# Mutating a nanobody against bacteriophage Gp15

Our target is the bacteriophage Gp15 protein.

Target sequence: MFKLNDPLDDRVMINGEEHPIYMAFDNVMNALEAFEDKELSEADRLYVFLGTMLHDYGGDLLDTLDFETQVDIGKQIIEQINSEPIENQPVDLNGDPMPQPKRDGPQLVSFLLDAKYIYAAFMQAYGIDLIEQQGSLHWAKFSALINALPDNTLMRQIIDIRKTNLNEIKDKDEKKRIRKLQQQFSLDNKADSEEEGGDTYG

Starting nanobody, numbered sequentially rather than by an antibody scheme: QVQLVESGGGLVQSGDSLRLSCTASGRTPSFNRMGWYRQAPGKRRELVADIALFGDTNYADSVKGRFTISRDNTKDTVYLQMNSLKPEDTAVYYCNAVGLLFNWNYWGKGTQVTVSS

Modelled complex:
Amino acid sequence: MFKLNDPLDDRVMINGEEHPIYMAFDNVMNALEAFEDKELSEADRLYVFLGTMLHDYGGDLLDTLDFETQVDIGKQIIEQINSEPIENQPVDLNGDPMPQPKRDGPQLVSFLLDAKYIYAAFMQAYGIDLIEQQGSLHWAKFSALINALPDNTLMRQIIDIRKTNLNEIKDKDEKKRIRKLQQQFSLDNKADSEEEGGDTYG
Amino acid sequence: QVQLVESGGGLVQSGDSLRLSCTASGRTPSFNRMGWYRQAPGKRRELVADIALFGDTNYADSVKGRFTISRDNTKDTVYLQMNSLKPEDTAVYYCNAVGLLFNWNYWGKGTQVTVSS
């Protein structure tokens, strides 16, 4: 849980001993890329992830640990990366938890495709130069700040455009304008085909 | 945009087995949890089973012992083996994936499973 009066998470327990983990936002992003590497086995993805988060690139620590221990460390780290407050779950008439997808709808932000917009938004809104903060800005702070971007940043405006439901827009000219913006800022593969210089609707 | 594509649904007899699969395509992020929900006509959508990145599973009580979930993270695919099917299992089965970061949520279009008595 992210609490203002607690130190930020930067440790895991390995065989009863605390070990540091490197929670700067850029190190976390680098570590998570291991899970997207199609050329790695699941075991190698975990090994690379742990090596990045522990800064154990030579394997001096990891090579002494069995796979079950490596999985346990991975679980601890993933829990710290995703340590958001647990919200009260709605319950049915019997008091049983109801299924809760946290959010309907597609991905609204890509750290790869929106990198320049995110960088500019942090500078504009917070005076934070994310390139200068590499190795320093903790993931929990980065996560809180990106979720709190104000309406006058382009990144926030792009998020709002992506989530707009066109079916709820009555004015045909406004609907057409928003559709063009959604195509311009789309995160899908069709954004790459706009080199032909025309608007497409499908 | 991430698309979840289900396959394996159909019409079967009581006691039969089916295997559902769901594959994420497009620019896929890392997924924390993948799983299956179902919705029968006139009923609310309910969790059937899900499986975490490192393999921990969760099952609805009504399917424990009959259904088995598994995932292949290198293929971004989740499977549901459904044995000893009952007419009460009749529903549209929806694939669900929850992003590793920010709990971004993705849903498939659903596949119909019908179990006749």

Every structure and every shift in binding here comes from calculation, not experiment.

## 1. S30→H/Y106→M

We begin with S30→H/Y106→M, and predicted binding is far weaker. In the parent, our best design so far, S30 of CDR1 hydrogen-bonds to target E36, while Y106 of CDR3 rests against target P106 and Q107. The variant cannot be placed reliably, so we cannot tell which mutation does the damage.

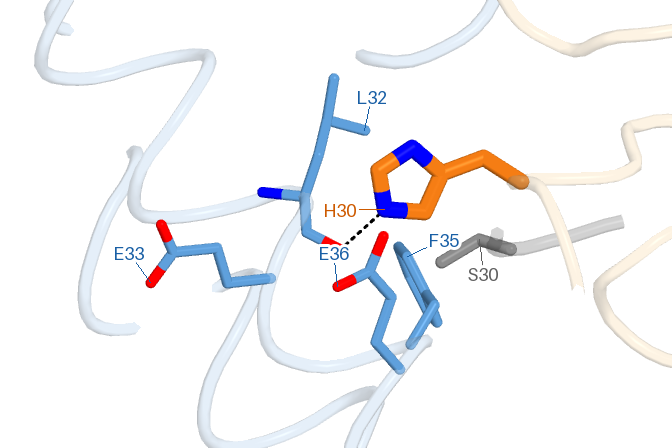
S30→H beside target F35 and E36, with the old side chain gray, the new one orange and target residues blue. Dashes in these pictures mark polar contacts in a single prediction; only those that persist from model to model count as bonds in the text.

## 2. L100→R

The calculation strongly disfavors L100→R. This CDR3 leucine lies against target L32 and I78, and its backbone hydrogen-bonds to target N82. No dependable pose emerges for arginine, but a charge would plausibly be costly among those hydrocarbon side chains.

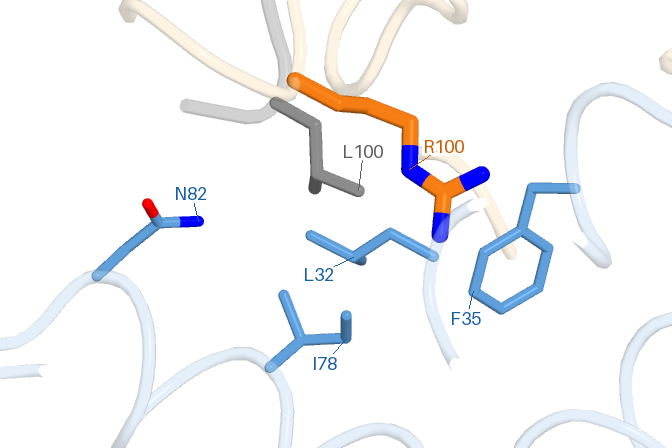
L100→R, overlaid on the parent's pose near target L32, I78 and N82.

## 3. F54→K

With F54→K, predicted binding falls sharply. The parent's CDR2 phenylalanine nestles among target F35, L46, V71, G74, K75 and I78. Lysine would bring a positive charge into a largely greasy pocket bordered by another lysine, a likely mismatch, although the variant's placement is uncertain.

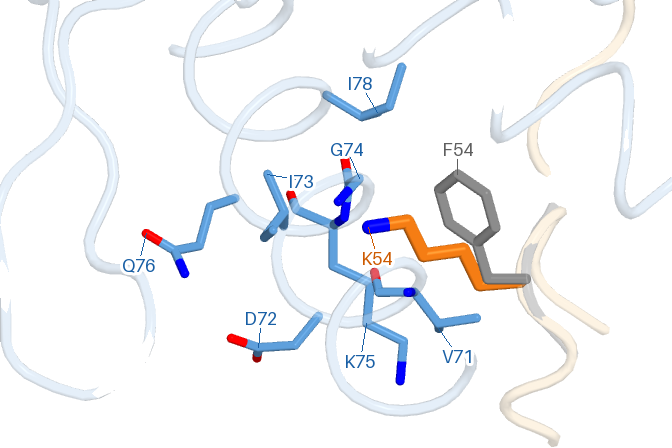
F54→K, superimposed on the parent's pose beside target V71, K75 and I78.

## 4. S30→T/G99→T

S30→T/G99→T is favored and becomes the parent. T30 keeps the hydrogen bond to target E36, adds another through its backbone, and touches target F35, perhaps thanks to its extra methyl group. CDR3 position 99 has no lasting target contact before or after.

Elsewhere, nanobody W104 gains target L108 and W107 gains target D104, while contacts with target P99 and S143 disappear. We carry both mutations forward without knowing how to divide the credit.

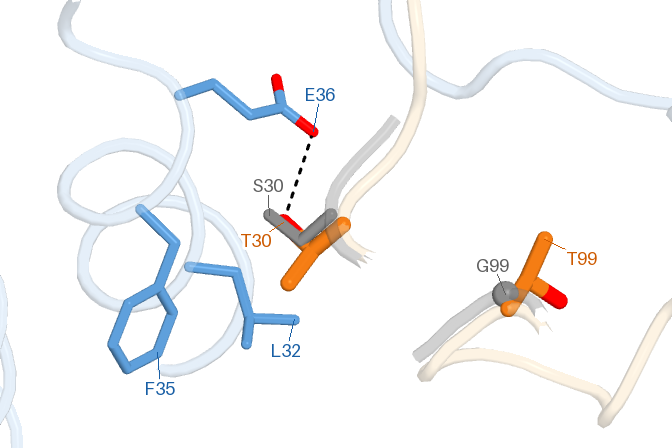
S30→T/G99→T, with target L32, F35 and E36.

## 5. F54→R/Y106→P

Predicted binding is much weaker for F54→R/Y106→P, and no trustworthy pose results. Arginine probably suits the hydrophobic pocket no better than lysine. Proline, meanwhile, constrains the backbone and replaces a tyrosine that touches target P106 and hydrogen-bonds to the backbone of target Q107. Either change could be responsible.

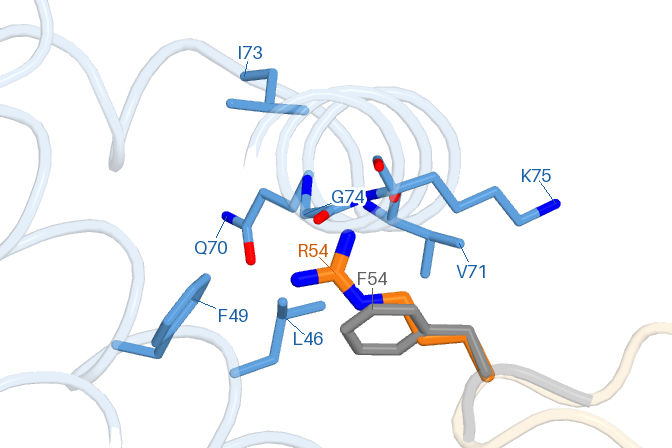
F54→R, laid over the parent's pose near target L46, V71 and K75.

## 6. R27→P/F54→Y

Next comes R27→P/F54→Y, which the calculation disfavors. R27 in CDR1 only grazes target N189, and proline makes no steady contact. Y54 keeps most of the pocket but loses target I78. Its hydroxyl may be awkward to bury, though the proline could also disturb CDR1.

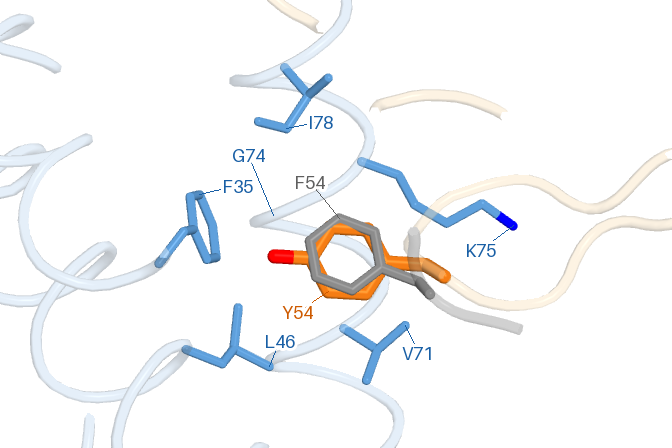
F54→Y among target F35, L46, K75 and I78.

## 7. F102→L/W104→H

F102→L/W104→H weakens predicted binding. In CDR3, L102 keeps target F111 but trades I146 for I86 and V109. H104 meets target P106 and Q107, where tryptophan touched L108. The whole nanobody shifts and loses hydrogen bonds to target E36 and E42, suggesting that one or both large rings help seat it.

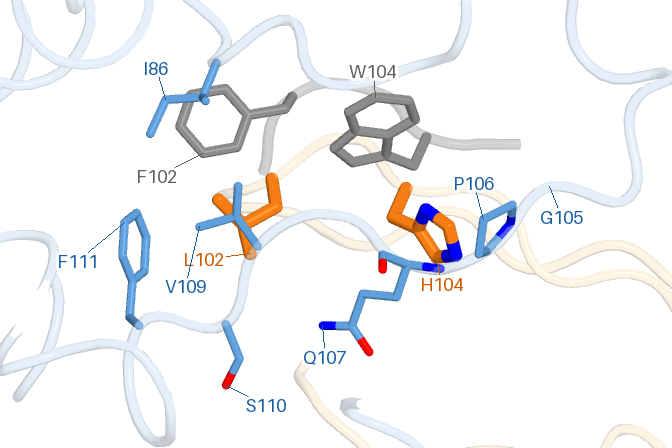
F102→L/W104→H, with target I86, P106, Q107 and F111.

## 8. L100→R

L100→R returns on the current parent, and again it is heavily disfavored. Here the leucine touches target I78, and the variant has no convincing placement. Seeing this in two backgrounds strengthens our inference that the site prefers a nonpolar side chain.

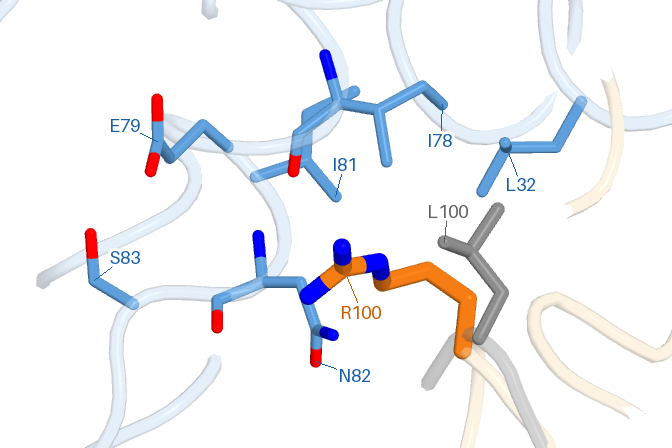
L100→R, overlaid on the parent's pose beside target I78, I81 and N82.

## 9. L101→V

Predicted binding is stronger with L101→V, our new parent. This CDR3 valine keeps target F111 and W139 while giving up L32. Meanwhile, nanobody L53 gains target I78, and F102 regains target S143. A single mutation earns the credit here, possibly because the shorter side chain lets the surrounding loops settle closer.

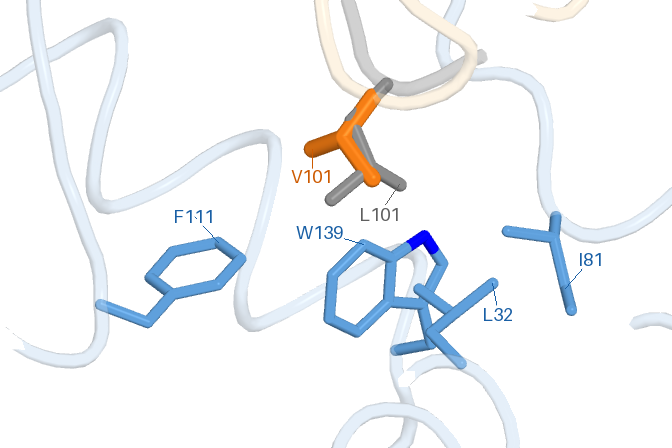
L101→V among target L32, I81, F111 and W139.

## 10. D56→L/N105→D

D56→L/N105→D is strongly disfavored. In CDR2, leucine still touches target K75 but cannot make aspartate's salt bridge. In CDR3, position 105 exchanges hydrogen bonds to the backbone of target R103 for one to G105, and puts a negative charge near target D104. Nanobody T30 also loses its hydrogen bonds to target E36. Lost attraction and added repulsion may both contribute.

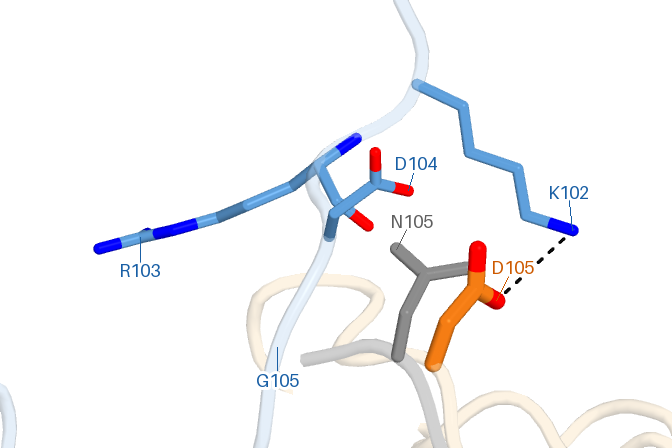
N105→D alongside target R103, D104 and G105.

## 11. T28→V/F102→W

T28→V/F102→W leaves predicted binding essentially unchanged, so we keep the parent. Either residue at CDR1 position 28 merely brushes target E36. W102 retains target F111, S143 and I146, swapping N147 for V109. The site appears to accept a larger aromatic ring, with no net gain in this pairing.

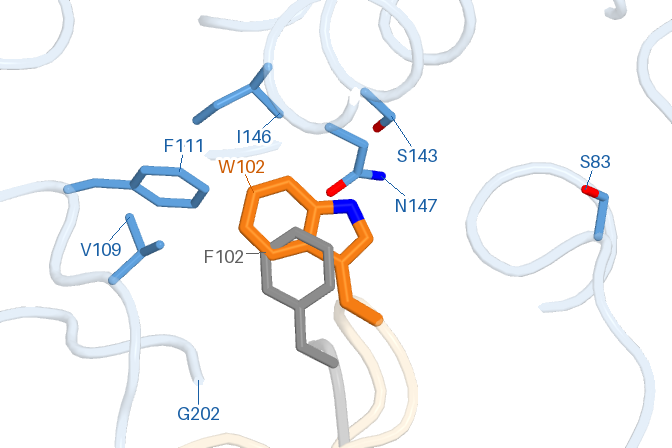
F102→W near target V109, F111, S143 and I146.

## 12. L53→F/L100→V

For L53→F/L100→V, the prediction is weaker binding. F53 in CDR2 keeps target F35 but loses I78, while V100 keeps target I78 and trades N82 for I81. New contacts appear elsewhere, but nanobody T30 loses a hydrogen bond to target E36, and F54 loses target F35. Both replacements are hydrophobic, so shape probably matters too.

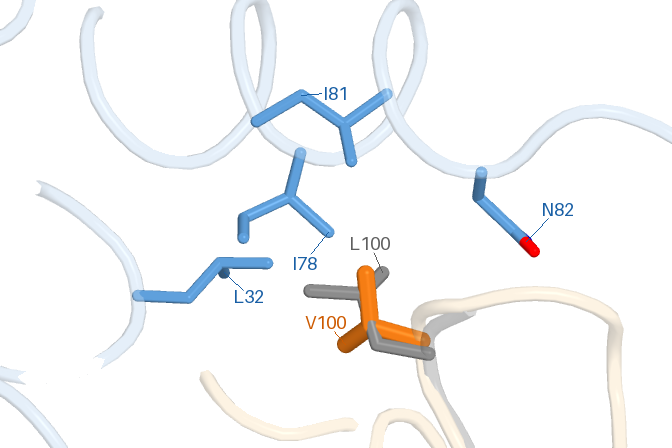
L100→V beside target L32, I78, I81 and N82.

## 13. L53→G

The calculation disfavors L53→G by a wide margin. Leucine spans target F35 and I78, whereas glycine scarcely reaches target E42. Framework N73 also loses its backbone hydrogen bond to that glutamate. Removing the side chain probably leaves a gap and may loosen CDR2.

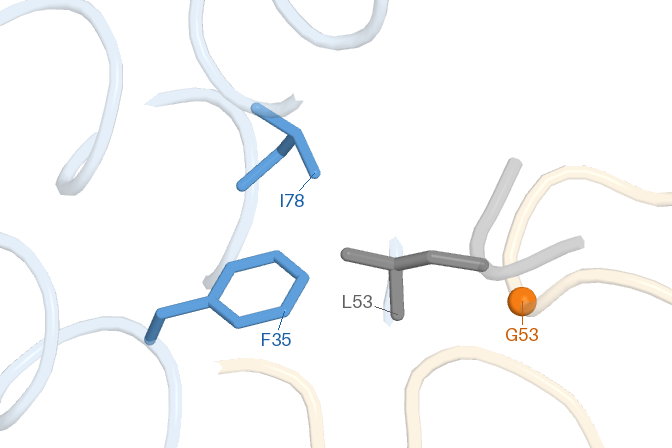
L53→G, with target F35 and I78.

## 14. R27→N/N103→T

Predicted binding weakens with R27→N/N103→T. Position 27 only skims the target in either form. In CDR3, N103 has faint contacts with target N82 and R103, while threonine hydrogen-bonds to the backbone of target S83 and touches P85. The pose shifts, and nanobody F102 exchanges target S143 for I86. These contacts do not clearly explain the decline.

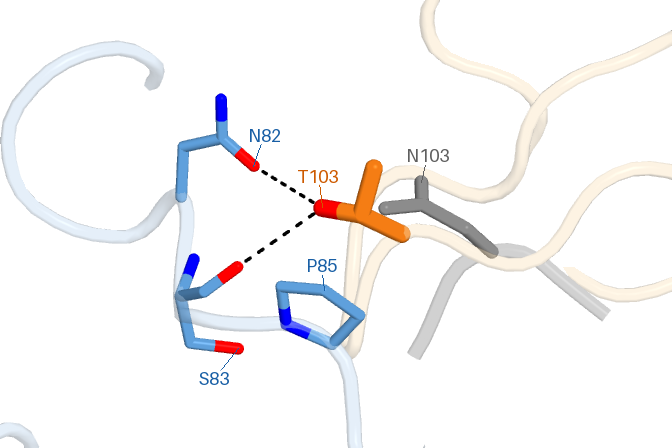
N103→T near target N82, S83 and P85.

## 15. N103→Y

On its own, N103→Y is disfavored. Tyrosine lies against target N82, which asparagine hardly reaches, but nanobody L53 loses target I78. Perhaps a closer contact here costs a better one in the neighboring loop.

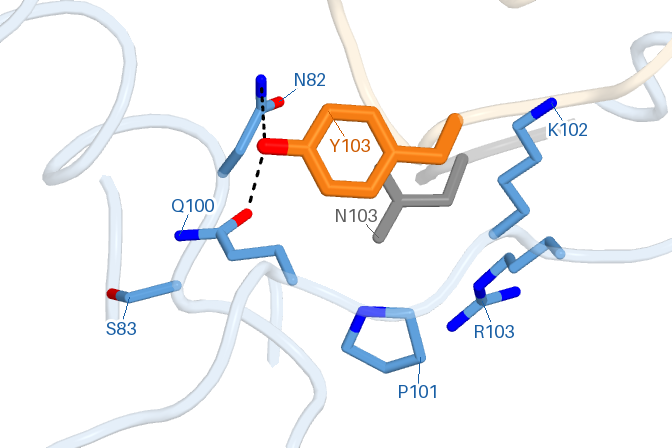
N103→Y, with target N82, S83 and R103.

## 16. V98→I/F102→V

V98→I/F102→V gives far weaker predicted binding. CDR3 position 98 has no stable target contact either way. V102 loses the ring's whole patch, target F111, S143, I146 and N147, and hydrogen bonds to target E36 and E42 also go. Valine is probably too short, although I98 could affect the loop from within.

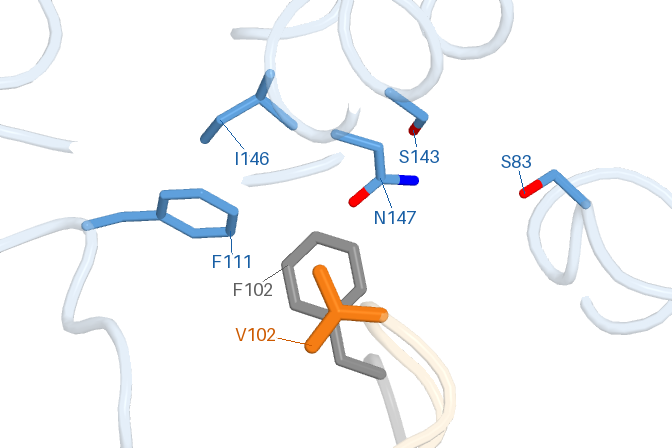
F102→V beside target F111, S143, I146 and N147.

## 17. D56→G

With D56→G, predicted binding is weaker. The salt bridge to target K75 vanishes, and glycine supplies nothing in its place. This single mutation supports a role for the charge pair, though added flexibility may also count.

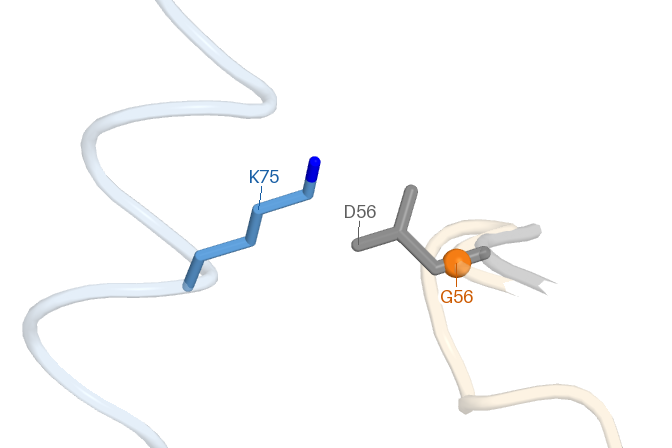
D56→G next to target K75.

## 18. P29→I/F54→L

The calculation favors P29→I/F54→L, and we keep both mutations. In CDR1, I29 rests on target Q107, which proline only brushed. L54 holds target L46, G74, K75 and I78 while releasing F35 and V71, so the pocket apparently does not require a ring.

Nanobody R27 gains target L187 and a salt bridge to D188, and T28 settles against target E36, although L53 loses target I78. The benefit may come from a rearranged CDR1, but neither mutation is tested alone.

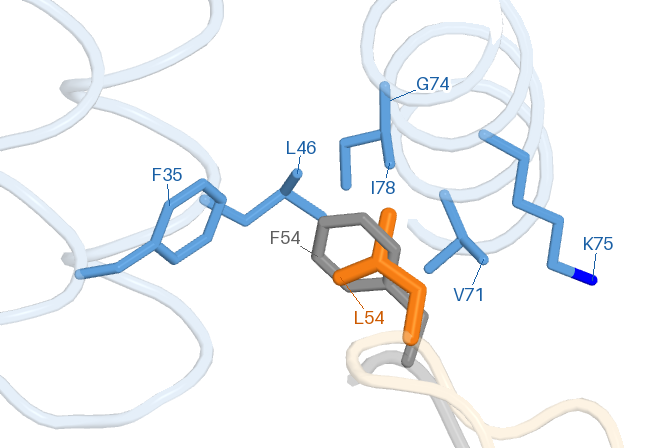
F54→L among target F35, L46, V71, K75 and I78.

## What Gp15 asks of a binder

Our best design carries P29→I/S30→T/F54→L/G99→T/L101→V. Its interface is confidently modelled, and its predicted binding is far stronger than the starting nanobody's.

Final sequence: QVQLVESGGGLVQSGDSLRLSCTASGRTITFNRMGWYRQAPGKRRELVADIALLGDTNYADSVKGRFTISRDNTKDTVYLQMNSLKPEDTAVYYCNAVTLVFNWNYWGKGTQVTVSS

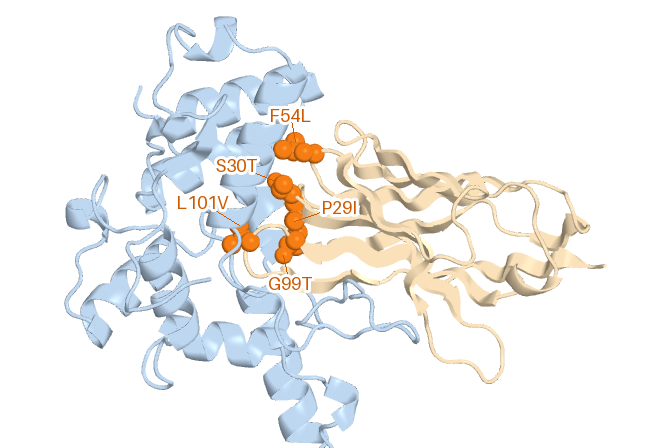
The final complex, with the target pale blue, the nanobody pale orange and the mutated side chains as orange spheres.

The predictions favor a hydrophobic core with well-matched sizes. In CDR2, that means L53 against target F35, and leucine or phenylalanine at 54 against target L46, G74 and I78. In CDR3, it means L100 near target L32, a compact V101 against target F111 and W139, and an aromatic ring at 102 against target F111 and I146. Nanobody W104 and Y106 cover the target's P106–V109 loop, though neither is mutated alone.

Around that core, the calculation prefers polar partners: nanobody T30 with target E36, and an acidic D56 with target K75. The best model also pairs nanobody R27 with target D188, N73 with target E42, and N103 with target N82.

The predictions argue against positive charges at nanobody positions 54 and 100, stripping the side chain from 53 or 56, and tyrosine at 103. Paired mutations also caution against shrinking 102 or placing an acid at 105, beside target D104.